Student: What is the target, and where is the site?

Tutor: It is a thioredoxin domain-containing protein from Persephonella, possibly just one domain of it. The site is a helical surface, mostly near the C-terminal end.

Student: The target sequence is: MVNVNKVVIELLYKNGCPACIDIIEMVKSILAELGDYSDSIDFVTLDLFKDNERVVELGMYKCPSLAINGTVHYVGTKPTKEELKNLIVCELSKLLDIKAENR

The starting antibody Fv is: VH: QVQLQQSGAELMKPGASVKISCKATGYDVAEKFVAWVKQRPGHGLEWIGEIIAAFGVTNYNEKFKGKATFTADTSSNTAYMQLSSLTSEDSAVYYCARMRRALLKMDYWGQGTTLTVSS VL: DIQMTQTTSSLSASLGDRVTISCRASQDISNALNWYQQKPDGTVKLLIYYASKLGSGVPSRFSGSGSGTDYSLTISNLEQEDIATYFCQQAYKLPFTFGGGTKLEIK

The two are predicted to dock like this:
């Protein structure tokens, strides 16, 4: 279920959620640190009602919830920036390994 | 051809620090995890930790935190491990290896660097 | 930490023999198990990854099997160049850990 083109970060977002705002700023900061490699990363916010099918599919039942490549790592909590960057980099490293093997 | 070339043997006194190099050819060292492994008779092989320099991420085995420090110089395509406050227990052969995370393997290893710490 | 056990520390066999080296993990590692060969000069080479997949340039006389906690490396048609120490290693979770090694000698 690995997306061979992108690392996909999905955040269940709700207006008025301070933790959701904090996570968005963490992701922006991490993407800035990753430079051109951030071109391999998609960051998507999900709305409980507009994106209900995807939210249910992932098992995201509280804001904030955060998934990376379809695996939910946080439900109703937020990571530290260090934790989040490590998760993103692991998936990015896998993607780059797959691309190198296919050359 | 992928190769990892390590720096030569070191003879050190207790309390000193040493820096072991691991130069990669055939790929960009910054874009793969570089693992570091200790081999000491009677203790087998021990994973010290890893670095992926392009992303500024390091993971240390808890046993080696405060002992080992990983860095890399992307312009020279070289990874480094520094060992501090040397004791006789640091006498070992040290390897670097390329870690392929998607494939869960260390597919290329350096030739090893022998460190001897003696009074 | 996941403990990796190779109960046989040394093994002696004749050229042409089939030998099997065992490795046990202290918990299920879901086939995240590698085998490495260390020659007497210290050179280390990946033989098998993900329990059964052959490393690049590795002769087909090497094979890996097993699942869960129990894994094996098999060398068929033993050759002189196979004199080495063989290590298993789990790649399931950090810190990665190695078995104690099995030294293979030719009679």

Tutor: H: and L: mark the antibody's heavy and light chains, numbered sequentially along each; unprefixed residues are the target's. Every structure and outcome here is computed, and nothing is measured. The starting Fv, our first baseline, has no reliable predicted placement on the target.

Student: In round one, do H:p.Arg100His and H:p.Ala102His make the binder stickier?

Tutor: No, it is predicted to be less sticky. Both mutations lie in CDR-H3. Neither version settles into a trustworthy pose, so contacts cannot explain the drop.

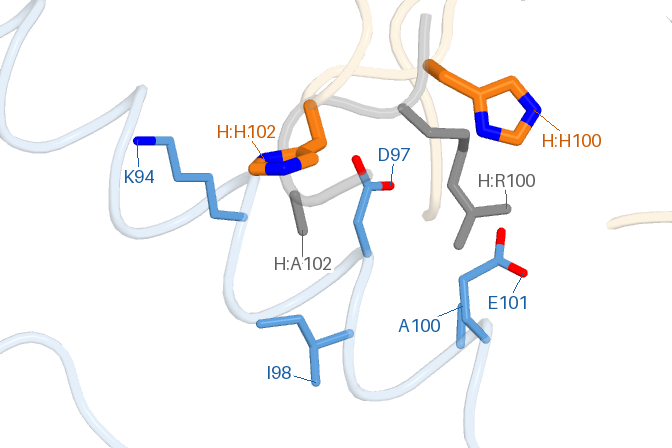
H:p.Arg100His and H:p.Ala102His with target Lys94, Asp97 and Glu101, showing old side chains in gray, new ones in orange and target residues in blue. Only one of the repeated predictions is pictured each time, with dashes for its possible hydrogen bonds; the discussion ignores those that don't recur across predictions.

Student: Would a variant with H:p.Phe55Tyr and H:p.Arg100Lys outcompete the baseline?

Tutor: No, it is predicted to lose. Adding a hydroxyl in CDR-H2 and exchanging positive residues in CDR-H3 are conservative changes, and the placement stays uncertain.

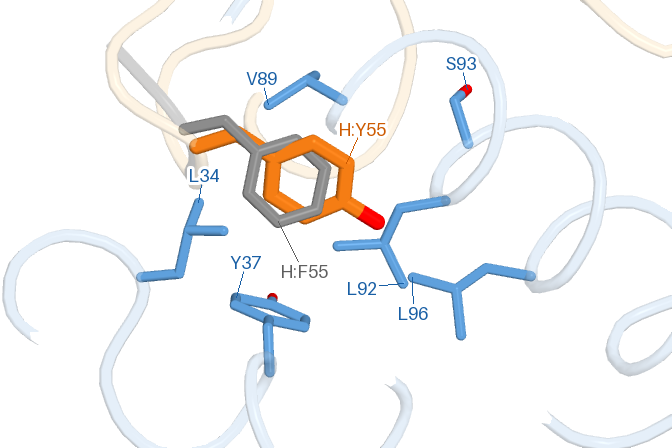
H:p.Phe55Tyr with target Leu34, Tyr37, Val89 and Leu92.

Student: How do H:p.Phe55Trp and H:p.Val57Ala change binding?

Tutor: They erode predicted binding. One CDR-H2 side chain grows and another shrinks, still without dependable contacts to interpret. The starting design remains the baseline.

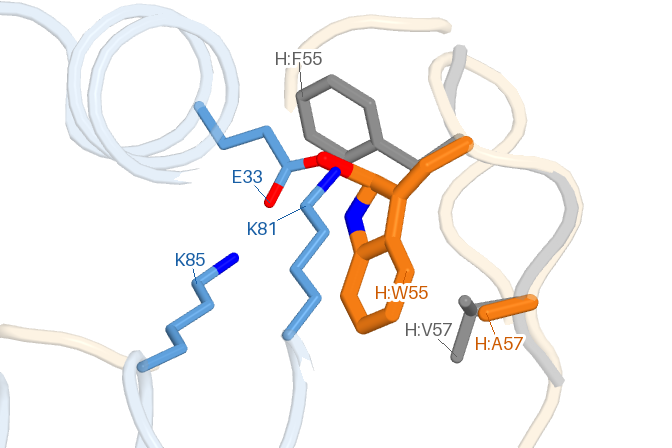
H:p.Phe55Trp and H:p.Val57Ala with target Glu33, Lys81 and Lys85, the old binder laid onto the new pose.

Student: What do H:p.Gly56Ser and H:p.Arg100Asn mean for target engagement?

Tutor: Much stronger engagement is predicted, and both carry forward into a new baseline. A credible pose appears, with H:Asn100 lying against Asp97 and hydrogen-bonding to Glu101, while H:Ser56 in CDR-H2 grazes Lys85. A compact amide may fit beside those acids better than a long arginine, and replacing glycine may steady the loop. Neither mutation can take the credit alone.

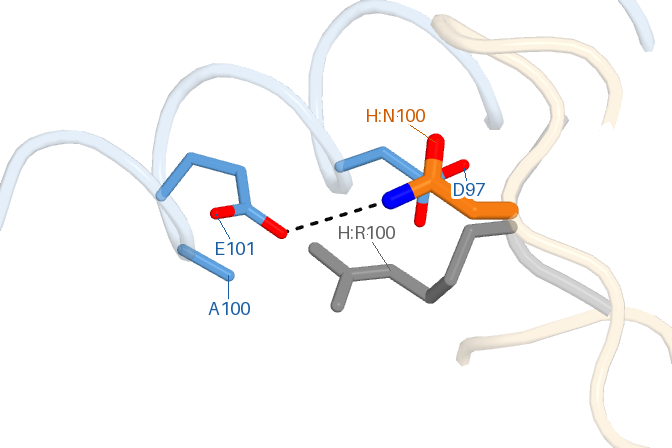
H:p.Arg100Asn with target Asp97, Ala100 and Glu101.

Student: Do H:p.Asn100His and H:p.Arg101Val leave binding unchanged?

Tutor: No, predicted binding falls sharply. In the baseline, H:Asn100 bonds to Glu101, while H:Arg101 lies along Cys90, Ser93 and Lys94 and makes a backbone hydrogen bond with Asp97. The variant has no reliable pose. Valine may be too short to cover that stretch, and histidine may not reproduce the amide's geometry.

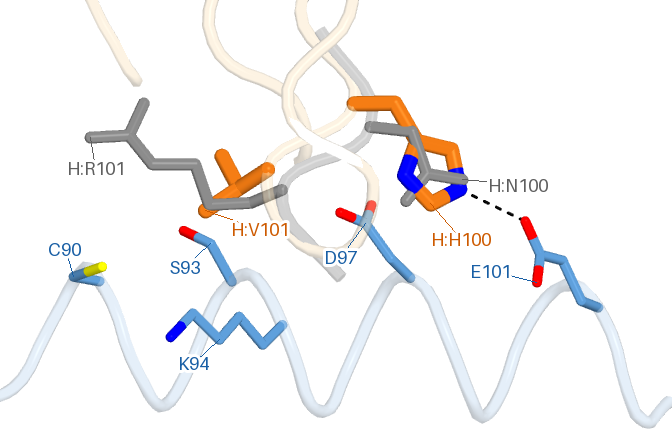
H:p.Asn100His and H:p.Arg101Val with target Cys90, Lys94, Asp97 and Glu101.

Student: Do H:p.Phe33Leu and H:p.Arg101Ser make it stickier?

Tutor: No, far less sticky in the prediction. H:Phe33 in CDR-H1 rests on Ser93, which H:Arg101 also touches. With both side chains smaller, the pose becomes uncertain, perhaps because too little of the helix is covered.

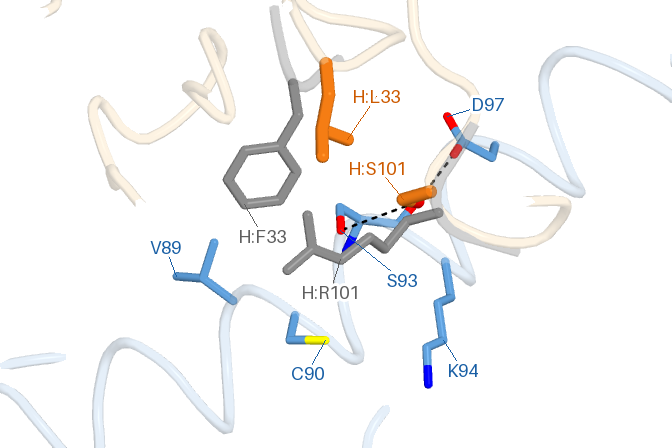
H:p.Phe33Leu and H:p.Arg101Ser with target Val89, Ser93, Lys94 and Asp97.

Student: Would H:p.Phe55Pro with H:p.Asn100Phe outcompete the baseline?

Tutor: No, it is expected to lose badly. H:Phe55 nestles among Leu34, Tyr37, Val89, Leu92 and Leu96, a largely hydrophobic patch, and has a backbone hydrogen bond with Lys85. Proline removes the aromatic ring and constrains the backbone, while phenylalanine at H:100 cannot hydrogen-bond to Glu101. Either could explain why no convincing pose remains.

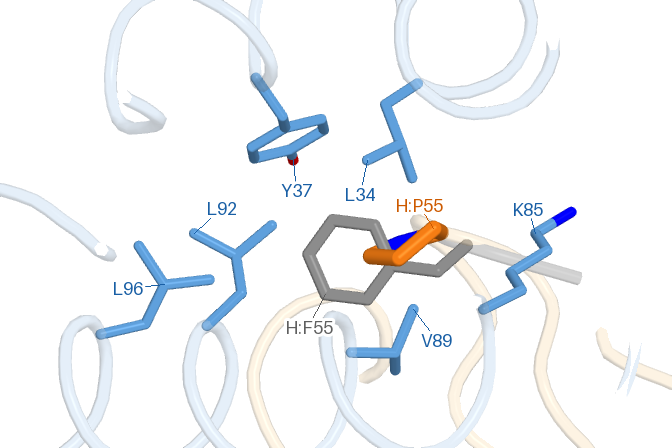
H:p.Phe55Pro with target Leu34, Tyr37, Val89, Leu92 and Leu96, the variant laid onto the earlier design's pose.

Student: What do H:p.Ala54Lys and H:p.Arg101Ser do to binding?

Tutor: They severely erode predicted binding, and the placement is again unreliable. H:Ala54 in CDR-H2 sits against Tyr37, where a long, charged lysine may be awkward. Serine at H:101 has now appeared in two heavy losses, which casts suspicion on it, though it never appears alone.

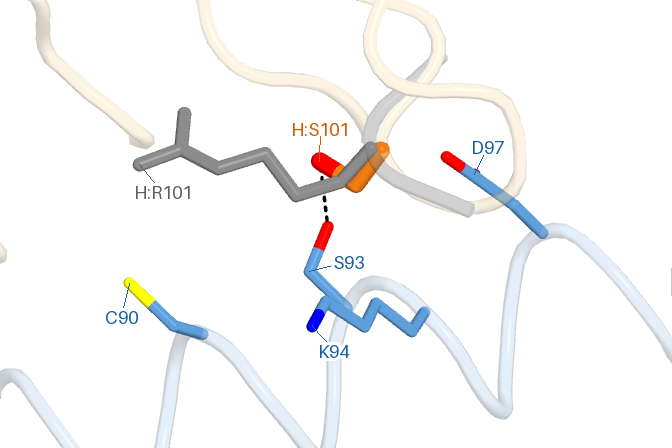
H:p.Arg101Ser with target Cys90, Ser93, Lys94 and Asp97.

Student: What is the consequence of H:p.Lys32Tyr and H:p.Val57Met?

Tutor: Probably much weaker engagement, according to the model. H:Lys32 in CDR-H1 forms a salt bridge with Asp97, and H:Val57 leans on Lys85 and Val89. The variant cannot be placed with confidence. Tyrosine gives up the charge pairing, and methionine may be too long for valine's spot.

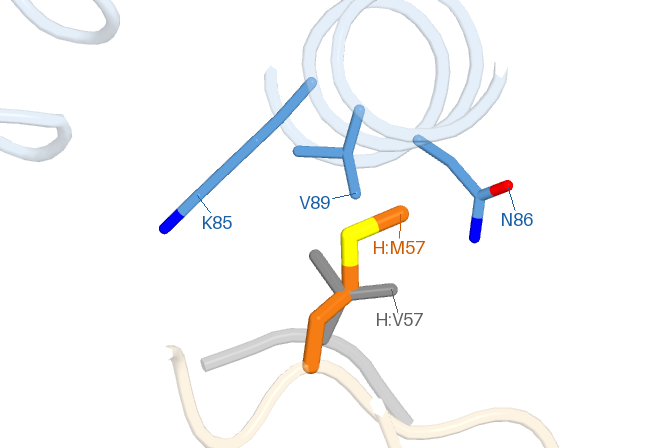
H:p.Val57Met with target Lys85, Asn86 and Val89, the variant laid onto the earlier design's pose.

Student: Is binding unchanged by H:p.Ser56Ile and H:p.Asn100Asp?

Tutor: No, computed binding drops steeply, and the pose becomes doubtful. Aspartate has roughly asparagine's shape but would put a negative charge beside Asp97 and Glu101, so repulsion is plausible. Isoleucine also adds bulk where H:Ser56 only brushes Lys85, and may share the blame.

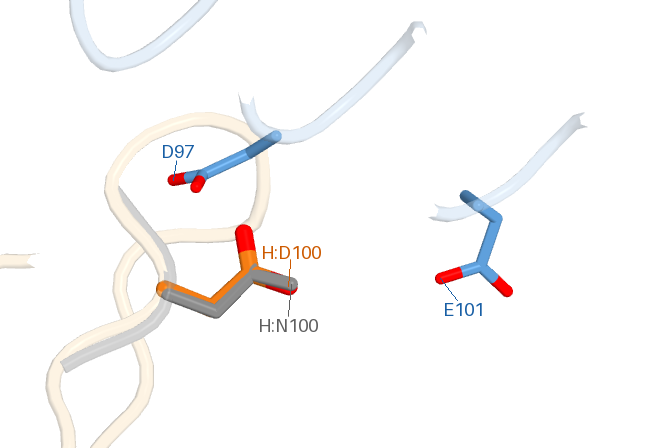
H:p.Asn100Asp with target Asp97 and Glu101.

Student: Is the binder stickier with H:p.Val57Leu and H:p.Asn59Gln?

Tutor: No, it is modelled as less sticky. H:Leu57 keeps Val89 but trades Lys85 for Asn86. Further along CDR-H2, H:Asn59 hydrogen-bonds to Asn86, whereas H:Gln59 only skims Asn86 and Cys90. Each side chain gains one carbon, which suggests that length matters even when the chemistry is preserved.

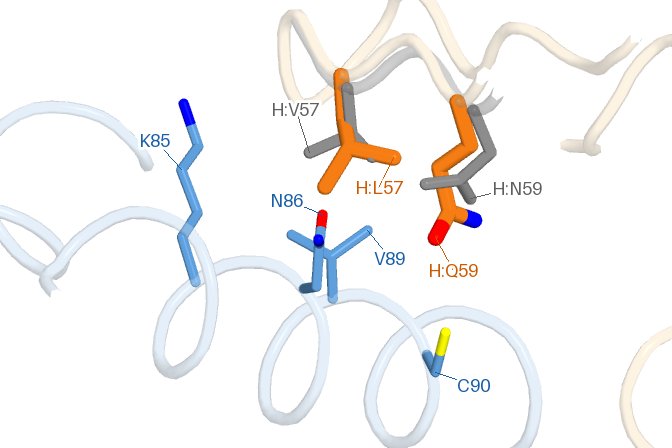
H:p.Val57Leu and H:p.Asn59Gln with target Lys85, Asn86, Val89 and Cys90.

Student: Would H:p.Ala54Leu with H:p.Ser56Thr beat the baseline?

Tutor: Plausibly not; the predictions look evenly matched. H:Leu54 still meets Tyr37, and H:Thr56 touches Lys85 as lightly as serine does. Elsewhere, H:Glu31 loses its hydrogen bond to Tyr37. The extra bulk seems tolerated without a net gain, so the round-four baseline stays.

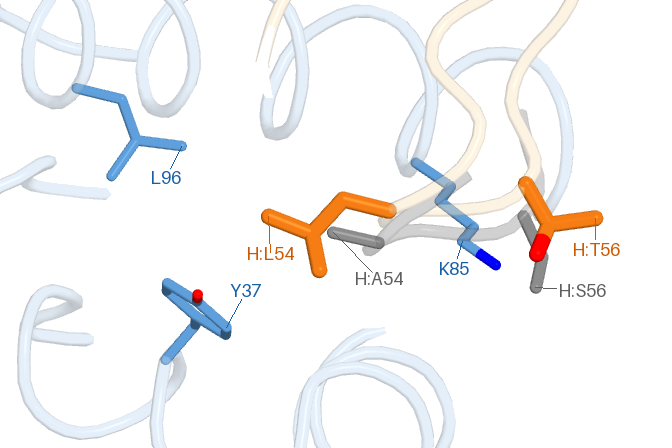
H:p.Ala54Leu and H:p.Ser56Thr with target Tyr37, Lys85 and Leu96.

Student: How do H:p.Lys32Arg and H:p.Phe33Trp affect binding?

Tutor: They greatly boost predicted binding, and this variant becomes the baseline. H:Arg32 keeps the salt bridge to Asp97. H:Trp33 retains phenylalanine's contact with Ser93, adds a hydrogen bond to it and reaches Val89. A larger ring with an NH donor seems suited to this partly polar surface, though arginine may contribute too. The gain comes despite H:Asp107 now lying near the similarly charged Glu101.

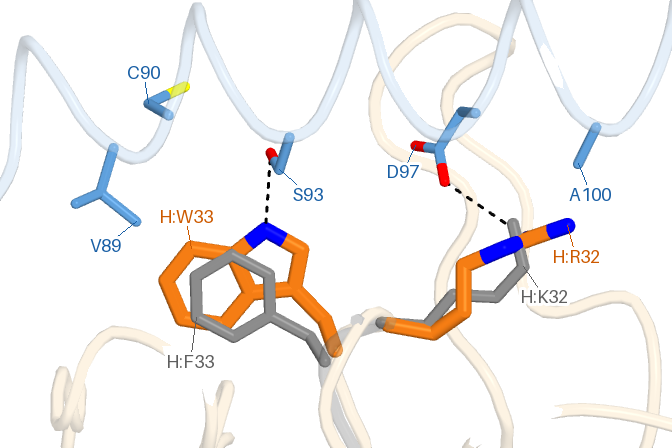
H:p.Lys32Arg and H:p.Phe33Trp with target Val89, Ser93 and Asp97.

Student: What happens to engagement with H:p.Arg32Gln and H:p.Asn59Asp?

Tutor: It is predicted to be far weaker. H:Gln32 exchanges the Asp97 salt bridge for a hydrogen bond to the Leu96 backbone, and H:Asp59 loses the bond to Asn86 with no steady replacement. H:Trp33 also leaves Val89, and H:Asn100 loses its bond to Glu101. H:Ile52 and H:Phe55 now touch Ser93 and H:Lys105 pairs with Glu101, but these additions apparently do not compensate.

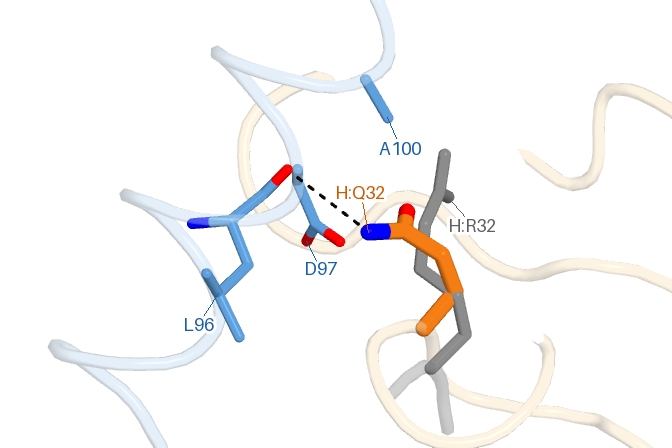
H:p.Arg32Gln with target Leu96, Asp97 and Ala100.

Student: Do H:p.Val29Leu and H:p.Met99Phe leave binding as it is?

Tutor: No, predicted binding goes up, and both join the baseline. Their own contacts do not explain it: H:29 in CDR-H1 has no stable target contact either way, and H:99 in CDR-H3 only brushes Asp97 before and after. However, H:Glu31 gains contact with Leu96, and H:Arg101 picks up Lys94 again. The larger side chains may help indirectly by positioning the loops.

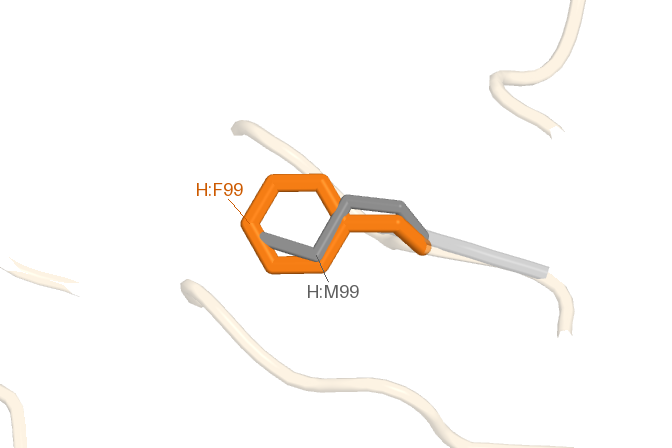
H:p.Met99Phe, with no target residue close enough to be drawn.

Student: Do H:p.Trp33Met and H:p.Phe55Ile make it stickier?

Tutor: No, it is computed to be far less sticky, with no dependable pose. Methionine lacks the ring that covers Val89 and bonds to Ser93, and isoleucine offers less surface to the patch around Leu34, Tyr37 and Leu92. Both are hydrophobic, so greasiness alone seems insufficient for at least one of these positions.

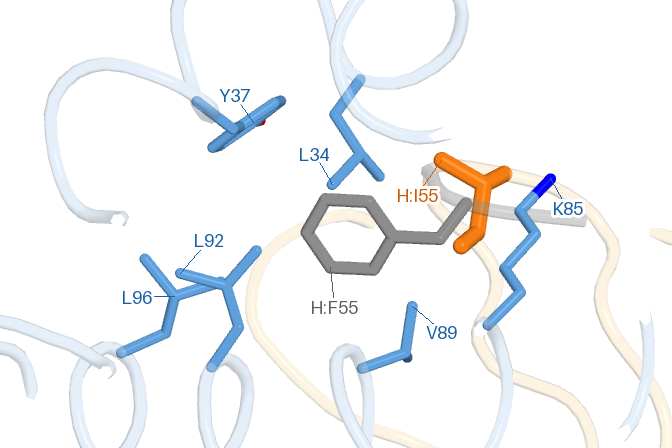
H:p.Phe55Ile with target Leu34, Tyr37, Val89, Leu92 and Leu96, the variant laid onto the earlier design's pose.

Student: Would H:p.Ala54Tyr with H:p.Arg101Leu outcompete the baseline?

Tutor: No, it is predicted to lose by a wide margin. The local contacts hardly explain that: H:Tyr54 still meets Tyr37, and H:Leu101 keeps Lys94 and the backbone bond with Asp97 while adding Cys90. Elsewhere, H:Glu31 leaves Leu96, H:Trp33 leaves Val89, and H:Ala102 shifts from Ile98 to Asp97. The pair may loosen the wider fit.

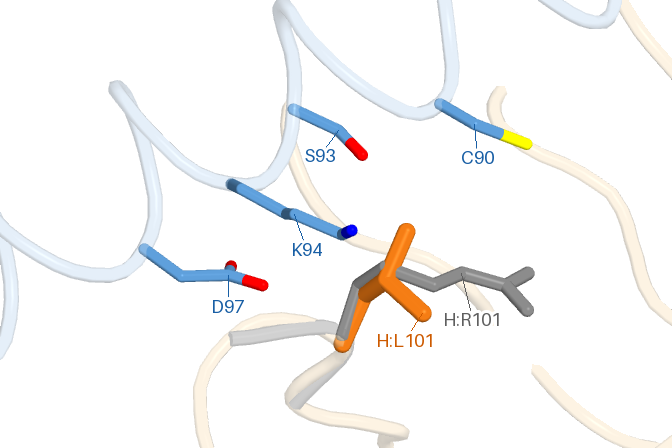
H:p.Arg101Leu with target Cys90, Ser93, Lys94 and Asp97.

Student: How do H:p.Glu31Gln and H:p.Arg32Leu change binding?

Tutor: They strongly erode predicted binding. H:Gln31 keeps the Tyr37 hydrogen bond and the Leu96 contact but no longer lies against Tyr37. H:Leu32 touches Ala100 instead of pairing with Asp97. H:Asn100 loses its bond to Glu101 and H:Ala102 leaves Ile98, although H:Lys105 gains a salt bridge to Glu101. Every uncharged replacement at H:32 accompanies a large loss, suggesting that its charge matters.

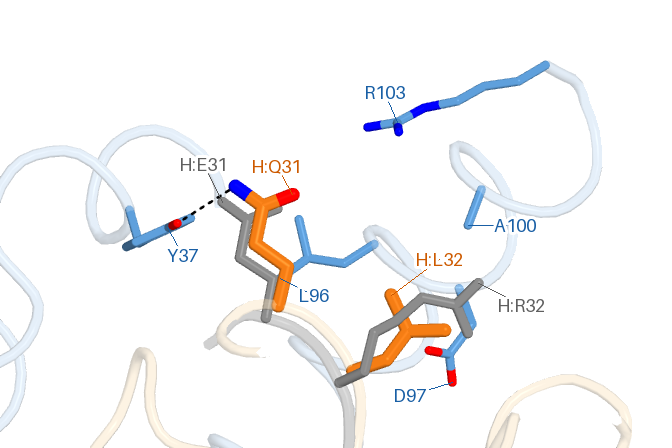
H:p.Glu31Gln and H:p.Arg32Leu with target Tyr37, Leu96, Asp97 and Ala100.

Student: Which design is best overall?

Tutor: The round-fifteen baseline, which has a confident modelled interface and far better predicted binding than the start. It carries H:p.Val29Leu, H:p.Lys32Arg, H:p.Phe33Trp, H:p.Gly56Ser, H:p.Met99Phe and H:p.Arg100Asn, with the light chain unchanged.

Its sequence is: VH: QVQLQQSGAELMKPGASVKISCKATGYDLAERWVAWVKQRPGHGLEWIGEIIAAFSVTNYNEKFKGKATFTADTSSNTAYMQLSSLTSEDSAVYYCARFNRALLKMDYWGQGTTLTVSS VL: DIQMTQTTSSLSASLGDRVTISCRASQDISNALNWYQQKPDGTVKLLIYYASKLGSGVPSRFSGSGSGTDYSLTISNLEQEDIATYFCQQAYKLPFTFGGGTKLEIK

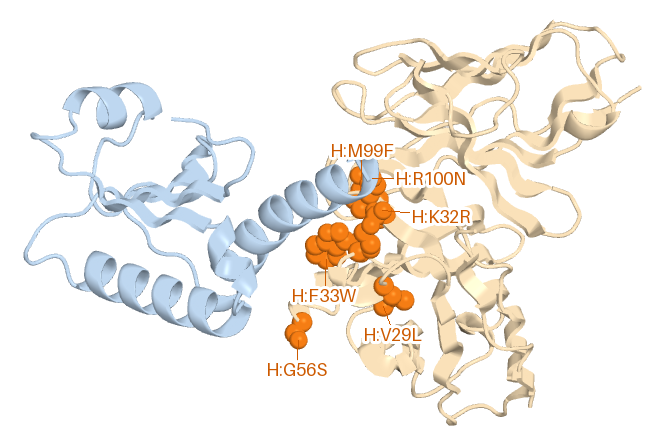
The whole final complex, with the target pale blue, the binder pale orange and side chains that differ from the start as orange spheres.

Student: So what does this target want from a binder?

Tutor: The heavy chain carries the modelled interface, and since mutations come in pairs, individual preferences are inferences. The predictions favor phenylalanine at H:55 for the patch of Leu34, Tyr37, Val89, Leu92 and Leu96, and tryptophan at H:33 for Val89 and Ser93. Around the acidic Asp97 and Glu101, they favor a positive residue at H:32, a small neutral amide at H:100 and arginine at H:101, with H:Ala102 and H:Leu103 adding contact.

They also favor keeping H:Glu31 against Tyr37, compact valine at H:57 and asparagine at H:59 for Asn86, with H:Leu29 and H:Phe99 as possible loop supports. They argue against removing the aromatic rings at H:33 and H:55, neutralizing H:32, shortening H:101, lengthening H:57 or H:59, and putting charge or a bulky ring at H:100.